# A minibinder for the helical face of a DUF2007 domain

A glycine lies midway along a helix of the target, a DUF2007 domain-containing protein from Candidatus Schekmanbacteria. Having no side chain, it leaves a low spot beside valine and leucine residues, on a surface bordered by glutamates. A 92-residue minibinder is modelled against this face. All structures and binding outcomes described here are computed, not measured.

Target sequence: MDKEELWHEVFSTTDESEALVLKGLLESEGIRCQILSHKVPQLPVNINGLGLIKLEVLKDDVEKALDILSSKINQE

Starting binder: MSKEEKKDIIENGFAYVFYIQKKIDKGESPSRAIRLFLLYVKRVKKRHPKLGLIKKVFKYVLKLKKLAKKKNSDKDILKVLKEIIKYLEENQ

A model of the two together, with the target as the first chain:
């Protein structure tokens, strides 16, 4: 089985622009990252739970991704 | 550096510019979005320290960071974002 089947969520947002820039950041650190989006075209906002747009990484990259996201985003 | 790598850098540059503009348009602080842009550019600059494209973008992002510390700076930030867009388009 391909390791890609073990995708784990590391971040979620209602903001497509935020998802895109964070995906680019994780990829710049060497982490494969995919965006899972479940948009309803007739609604002006995302409606899937607390966030429609999810960033996912492979299981082996979860801790590194979380570390990057928490340390680099929360520095202020 | 490969052509795909340059394309990715330019596309991410546009994404950050758009993200910052969106924050300003919503009346939200652009500071976090600018900081994320700086982190991204620093990573690319580490990998490609002599790349003119990233050196120029880095200088623009430092200007954005300085502006974000000032009150009532949204108009000046938007002007710099327009300069970044023009530069990225010229290097596509």
């Amino acid at each position: 089985m391909d390791k890609e089947e073990l995708w784990h969520e590391v971040f979620s947002t209602t903001d497509e622009s935020e998802a895109l820039v964070l995906k680019g950041l994780l990829e710049s650190e060497g982490i494969r990252c995919q965006i899972l989006s479940h948009k309803v075209p007739q609604l002006p906002v995302n409606i899937n739970g607390l966030g429609l747009i999810k960033l996912e990484v492979l299981k082996d990259d979860v801790e590194k991704a979380l570390d990057i996201l928490s340390s680099k985003i929360n520095q202020e | 550096m490969s052509k795909e790598e340059k394309k990715d850098i330019i596309e991410n540059g546009f994404a950050y510019v758009f993200y910052i503009q969106k924050k300003i348009d919503k009346g939200e602080s652009p500071s976090r979005a600018i900081r994320l842009f700086l982190l991204y550019v620093k990573r690319v600059k580490k990998r490609h320290p002599k790349l003119g494209l990233i050196k120029k973008v880095f200088k623009y992002v430092l200007k954005l960071k300085k502006l974000a510390k000032k009150k009532n700076s949204d108009k000046d930030i938007l002007k710099v974002l327009k300069e970044i867009i023009k530069y990225l388009e010229e290097n596509q």

On binder helix 1, Y16 rests on target V21 and hydrogen-bonds to its backbone, Y19 covers target S17, E18 and V21, and K22 pairs with target D15. On helix 2, Y40 lies over the glycine, target G24, along with L25 and S28. Binder L36 meets target L22 and I73, while binder R32 and R43 form salt bridges with target E18 and E29, respectively.

Each trial alters the best design so far, called the incumbent, and is compared with it. Substitutions always refer to the binder, and they carry forward only when the variant becomes the incumbent.

## The central tyrosines and their neighbours

In trial 1, Y16T+Y19R+L36I appears detrimental to predicted binding. The incumbent sets both tyrosine rings against target V21, and Y19 also hydrogen-bonds to target E18. Threonine is much shorter than tyrosine, arginine is flexible and charged, and isoleucine reshapes the surface facing target L22 and I73. Lost packing is a plausible cause, but the variant has no reliable placement on the target, and no substitution can be singled out.

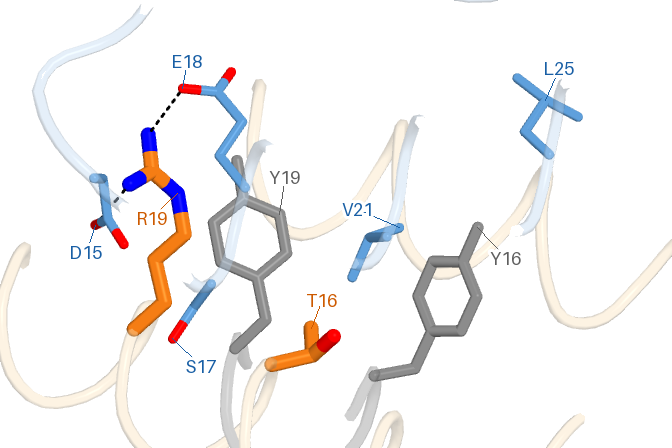
Y19R and Y16T near target D15, S17, E18, V21 and L25, with old side chains in gray, new ones in orange and target residues in blue. In every panel, a dashed line is a polar contact in that particular model; the text counts only contacts that most of the models share.

When Y19E+Y40I is introduced in trial 2, the modelled complex is weaker. Its geometry is uncertain, so the old contacts must guide the explanation. Glutamate would bring negative charge toward target E18, and isoleucine probably cannot span target G24, L25 and S28 as a flat ring does.

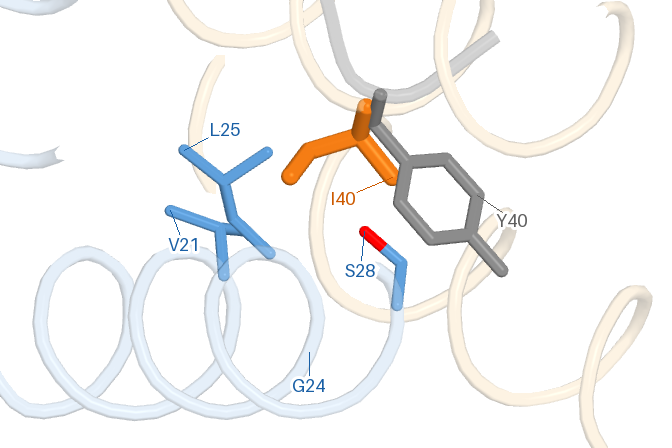
Y40I, overlaid on the incumbent's pose, with target V21, G24, L25 and S28.

Following N12Q+R47Q in trial 3, the binder is expected to hold the target less tightly. Binder N12 only grazes target L20 and G24, and binder R47 only grazes target S28. Such light contacts do not explain the loss, and the variant cannot be placed with confidence.

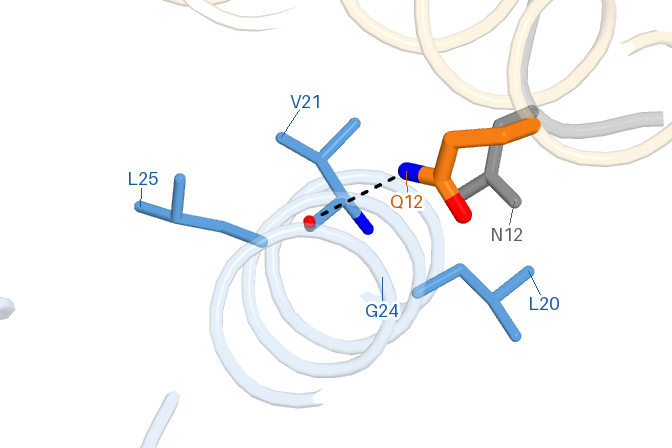
N12Q beside target L20, V21, G24 and L25.

Trial 4 tests Y16F+Y40I, and the computed verdict is a loss. Phenylalanine keeps the ring at position 16 but lacks a hydroxyl to offer the backbone of target V21, while isoleucine again removes the ring over target G24. Either could matter, and no dependable pose emerges to distinguish them.

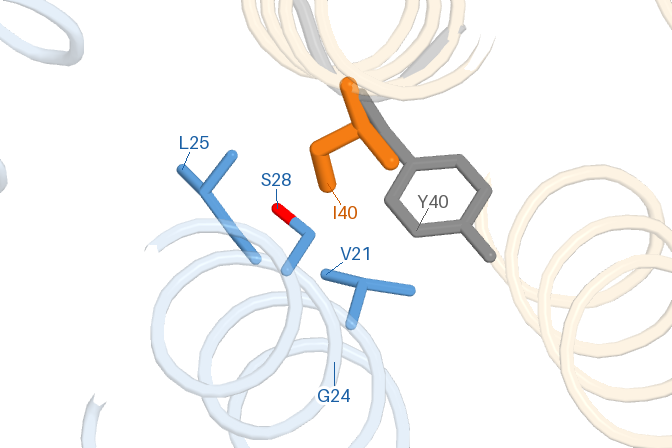
Y40I from this variant, superimposed on the incumbent's pose beside target V21, G24, L25 and S28.

## The polar rim and the positions beyond it

In trial 5, D8K+R43T+N91V appears beneficial to predicted binding, and the variant becomes the incumbent. Binder D8 has no lasting contact, whereas K8 forms a salt bridge with target E27, despite the like charge of target K23 nearby. T43 stays against target S28 and trades arginine's salt bridge with target E29 for a hydrogen bond. Position 91, on helix 4, remains off the interface.

Elsewhere, binder R32 and R47 gain hydrogen bonds to the backbone of target I73 and S28, respectively, and binder L39 gains packing against target L25. A better charge match at the acidic rim may contribute, though this trial cannot divide the credit.

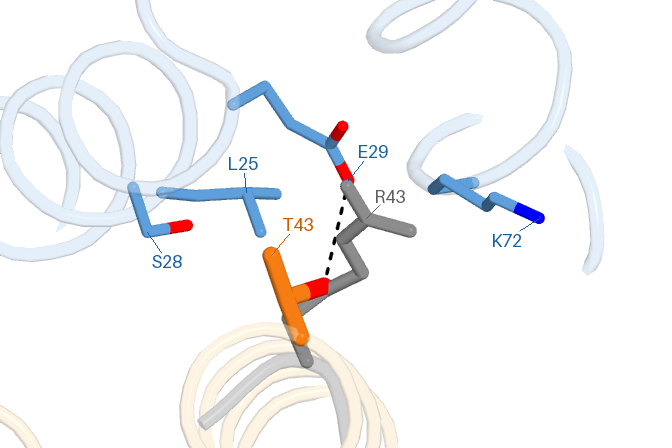
R43T among target L25, S28, E29 and K72.

When N12S+R35E+L36P is introduced in trial 6, the predicted complex is far weaker, with no trustworthy pose. In the incumbent, R35 pairs with target E76 and bonds to the backbone of Q75, L36 rests on target L22, and N12 skims target G24. Glutamate could repel E76, and proline, which cannot donate a backbone hydrogen bond, probably distorts helix 2.

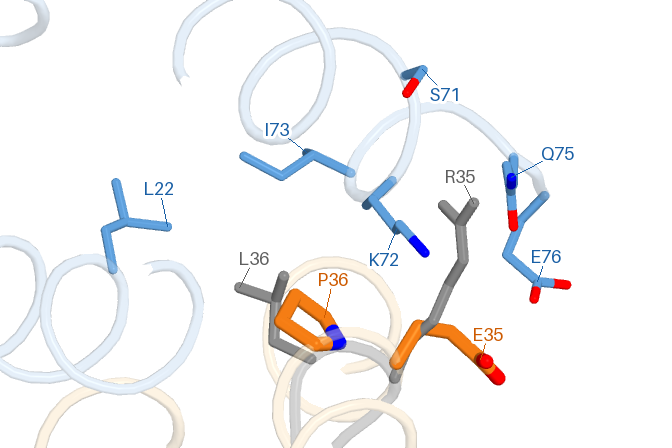
R35E and L36P with target L22, S71, K72, I73, Q75 and E76.

Following N12D+F18N in trial 7, the binder is expected to bind far more tightly, and both substitutions enter the incumbent. Binder F18 makes no steady contact, but N18 hydrogen-bonds to target S17, an amide being a natural partner for serine. Binder D12 merely brushes target G24, as asparagine does. The new bond is the visible change, but that does not establish it as the source of the gain.

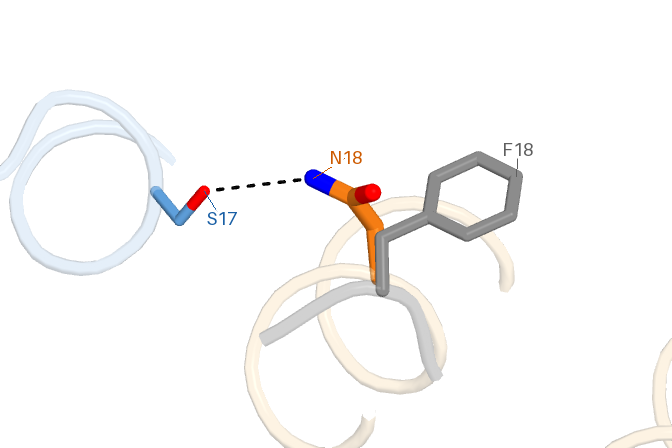
F18N next to target S17.

Trial 8 tests K86A, and the computed verdict is neutral, so K86 stays. Neither lysine nor alanine engages the target from this helix 4 position. A hydrogen bond appears between binder K22 and target S17 without evident benefit.

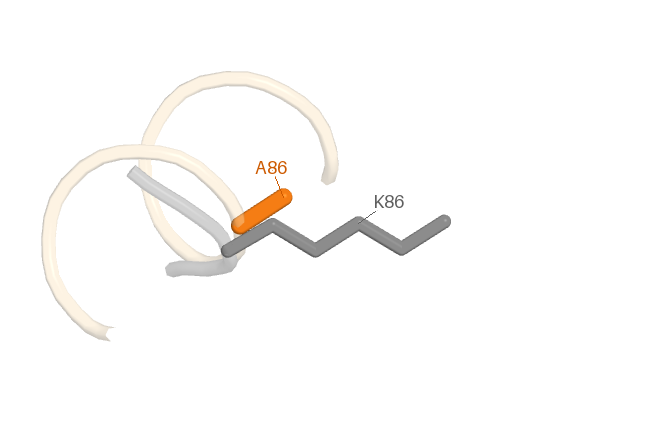
K86A, with no target residue near enough to draw.

## The hydrophobic centre and its charged flanks

In trial 9, Y19K+K22R+Y40E appears strongly detrimental to predicted binding. Charged side chains replace the rings lying on target V21 and L25, and burying charge against hydrocarbon is generally costly. K22R is a milder change, at a position that now only grazes target S17. The lost rings are the likelier cause, although the variant's contacts are unresolved.

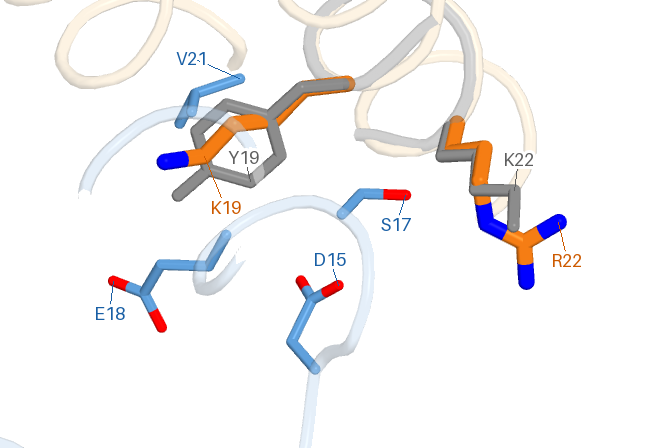
Y19K and K22R, laid onto the incumbent's pose, with target D15, S17, E18 and V21.

When R47Y is introduced in trial 10, the modelled complex is about as tight as before, and R47 is retained. Arginine's hydrogen bond to the backbone of target S28 gives way to glancing contact with S28 and E29, while binder K22 gains a bond to target S17. The backbone bond seems either dispensable or offset.

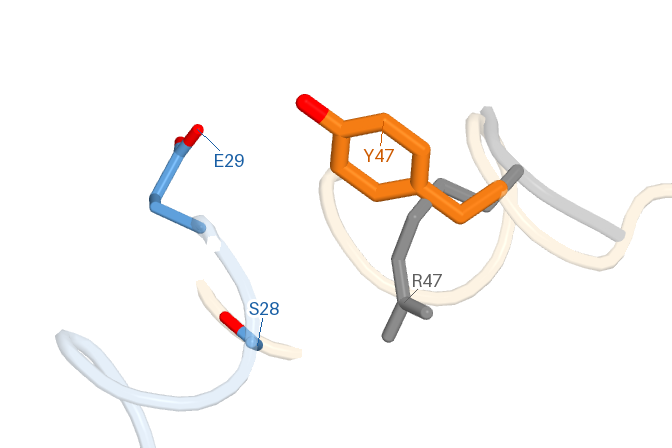
R47Y beside target S28 and E29.

Following R35Y+Y40V in trial 11, the binder is expected to bind far less tightly. Position 35 loses the arginine that lies against target E76, and position 40 receives a short, branched side chain that probably leaves target G24, L25 and S28 poorly covered. No reliable pose is available to confirm this.

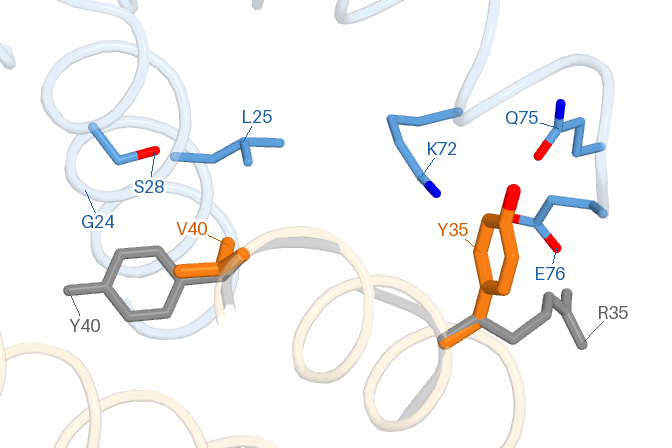
R35Y and Y40V, overlaid on the incumbent's pose, with target G24, L25, S28, K72, Q75 and E76.

Trial 12 tests K8E+K22Q+R32L, and the computed verdict is a large loss. The incumbent's K8 and R32 form salt bridges with target E27 and E18, and its K22 lies near target S17. Removing these positive charges and adding a negative one plausibly spoils the match to an acidic surface. The variant finds no well-defined placement.

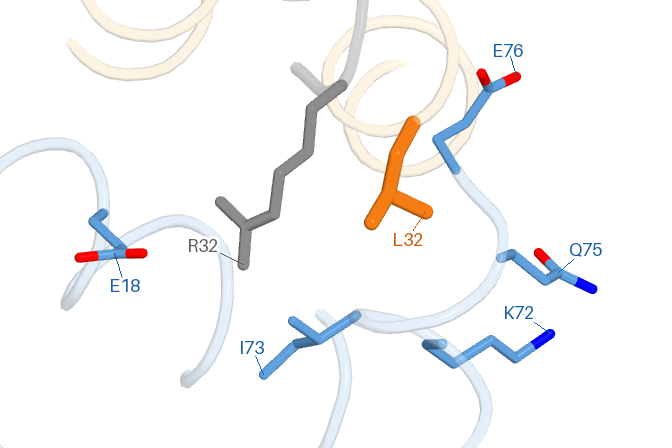
R32L with target E18, K72, I73, Q75 and E76.

In trial 13, Y19D+Y40N appears highly detrimental to predicted binding, and the pose is again uncertain. Small polar residues offer little to replace the ring packing on target V21 and L25, and aspartate may also repel target E18. The result agrees with the other trials that remove these tyrosines together.

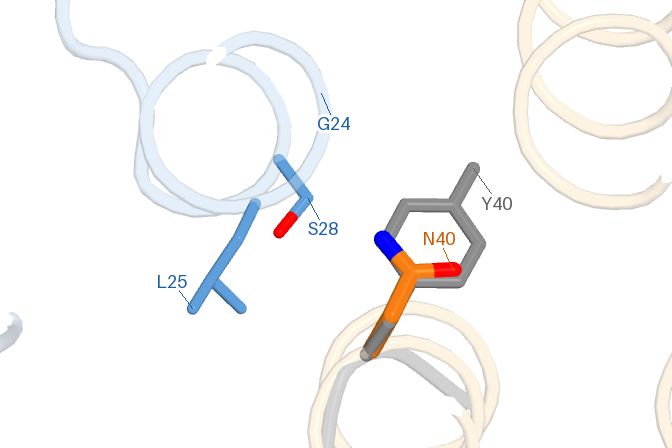
Y40N, superimposed on the incumbent's pose, facing target G24, L25 and S28.

When N18P+R35E+Y40L is introduced in trial 14, the modelled complex is far weaker and its arrangement unclear. Proline removes the amide that bonds to target S17 and may bend helix 1. Glutamate would face target E76, and leucine, though hydrophobic, lacks tyrosine's flat surface over target G24. Any of these could contribute.

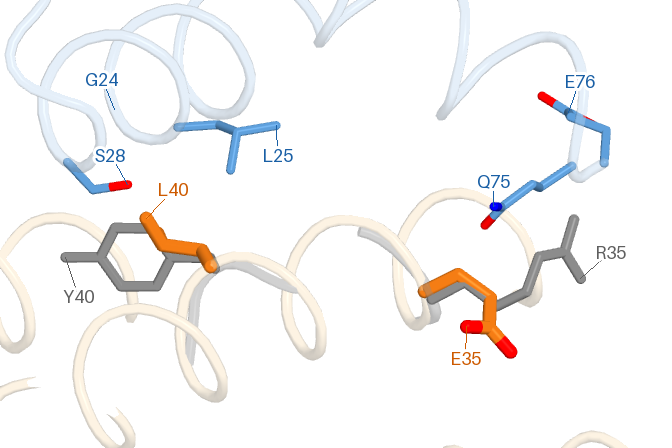
Y40L and R35E, placed on the incumbent's pose, with target G24, L25, S28, Q75 and E76.

## Along binder helix 1

Following D12A in trial 15, the binder is expected to hold the target far less tightly. Aspartate only brushes target G24 and alanine makes no steady contact, so direct packing hardly explains the size of the effect. However, the salt bridge from binder K8 to target E27 also disappears. D12 lies one helical turn from K8 and may help position it. This single substitution shows that a residue can matter in the model while scarcely meeting the target.

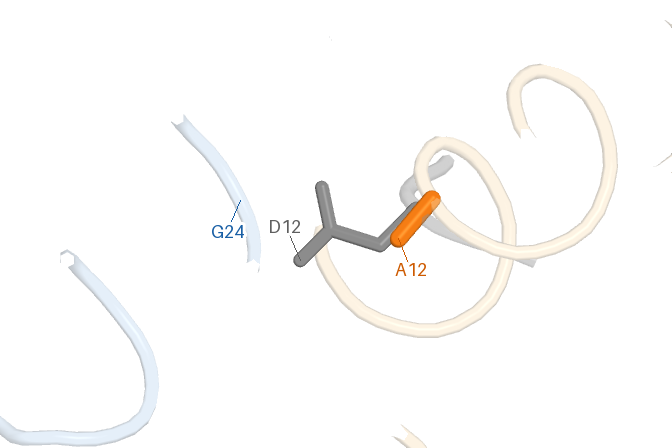
D12A opposite target G24.

Trial 16 tests K8E+Y19F, and the computed verdict is a large loss. Binder F19 preserves the packing on target S17, E18 and V21, whereas E8 loses both the packing and the salt bridge with target E27. The contacts point toward the charge reversal, although a role for the missing hydroxyl is not excluded.

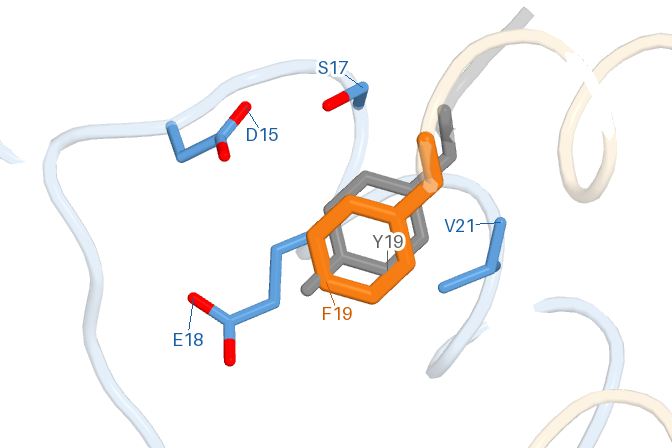
Y19F with target D15, S17, E18 and V21.

## Binder helix 2 and the scaffold behind it

In trial 17, R35L+V44I appears inconsequential for predicted binding, and the incumbent stands. Leucine lies against target E76 as arginine does, and either residue at position 44 just skims target S28. Position 35 therefore seems able to do without a positive charge, which need not mean that it tolerates a negative one.

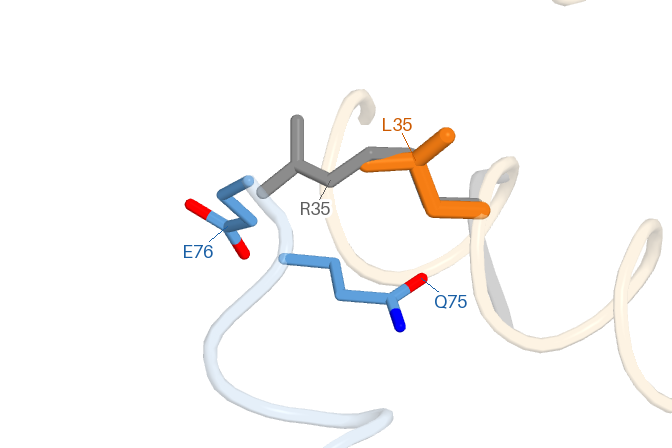
R35L beside target Q75 and E76.

When L39H is introduced in trial 18, the modelled complex is tighter, and the variant becomes the incumbent. Leucine contacts target L25 and K72. Histidine keeps L25, meets target I73 in place of K72, and adds a hydrogen bond to target E29. Its ring can both pack and form polar bonds, which probably suits this boundary between hydrophobic centre and acidic rim.

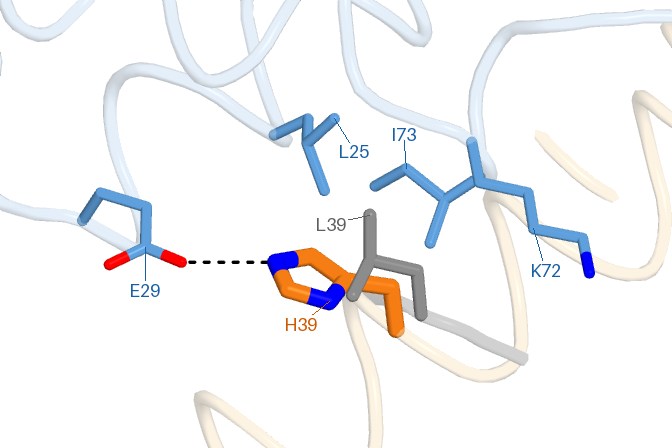
L39H among target L25, E29, K72 and I73.

Following V80T in trial 19, the binder is expected to bind about as tightly as the incumbent, which keeps V80. Neither side chain makes lasting contact with the target from helix 4.

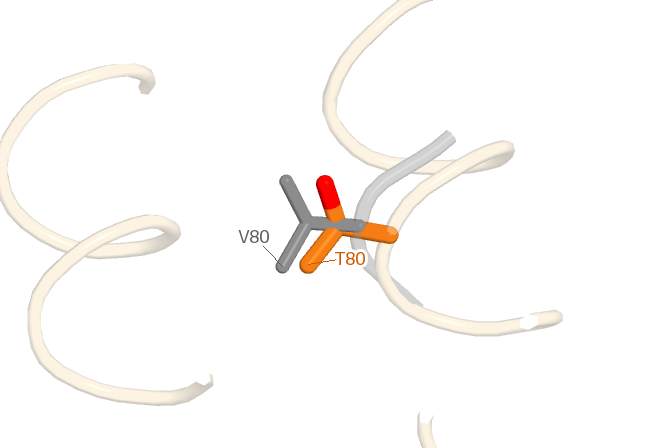
V80T, with no target residue close enough to show.

## The whole interface

The best design carries D8K+N12D+F18N+L39H+R43T+N91V. It is predicted to bind far better than the starting design, and its interface is modelled with confidence.

Final binder: MSKEEKKKIIEDGFAYVNYIQKKIDKGESPSRAIRLFLHYVKTVKKRHPKLGLIKKVFKYVLKLKKLAKKKNSDKDILKVLKEIIKYLEEVQ

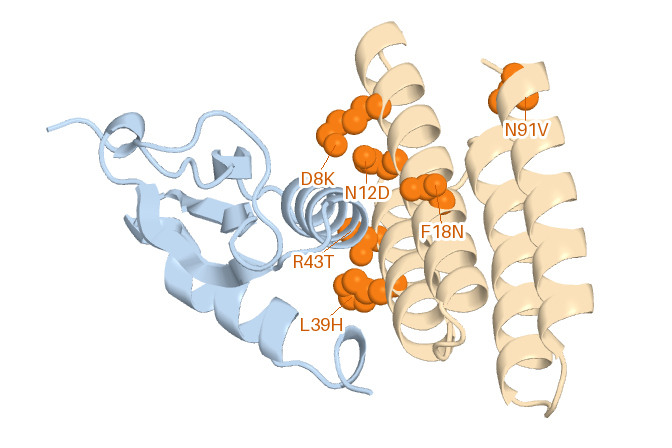
The final complex, with the target in pale blue, the binder in pale orange and side chains that differ from the start as orange spheres.

The predictions favor an aromatic centre on the binder: Y16 and Y19 around target V21, and Y40 across target G24, L25 and S28, with L36 alongside on target L22 and I73. Every variant that alters these positions fares worse, though none alters one alone.

Around that centre, they favor polar side chains matched to the rim. Binder K8 and R32 supply positive charge to target E27 and E18, N18 hydrogen-bonds to target S17, and H39 and T43 hydrogen-bond to target E29. The cleanest evidence, from single substitutions, supports histidine over leucine at position 39 and aspartate over alanine at position 12. Binder positions 35, 44, 47, 80 and 86 accept at least some change with little predicted effect.

The predictions argue against small, aliphatic or charged replacements for the central tyrosines, proline in either contacting helix, alanine in place of D12, and acidic side chains aimed at the target's glutamates.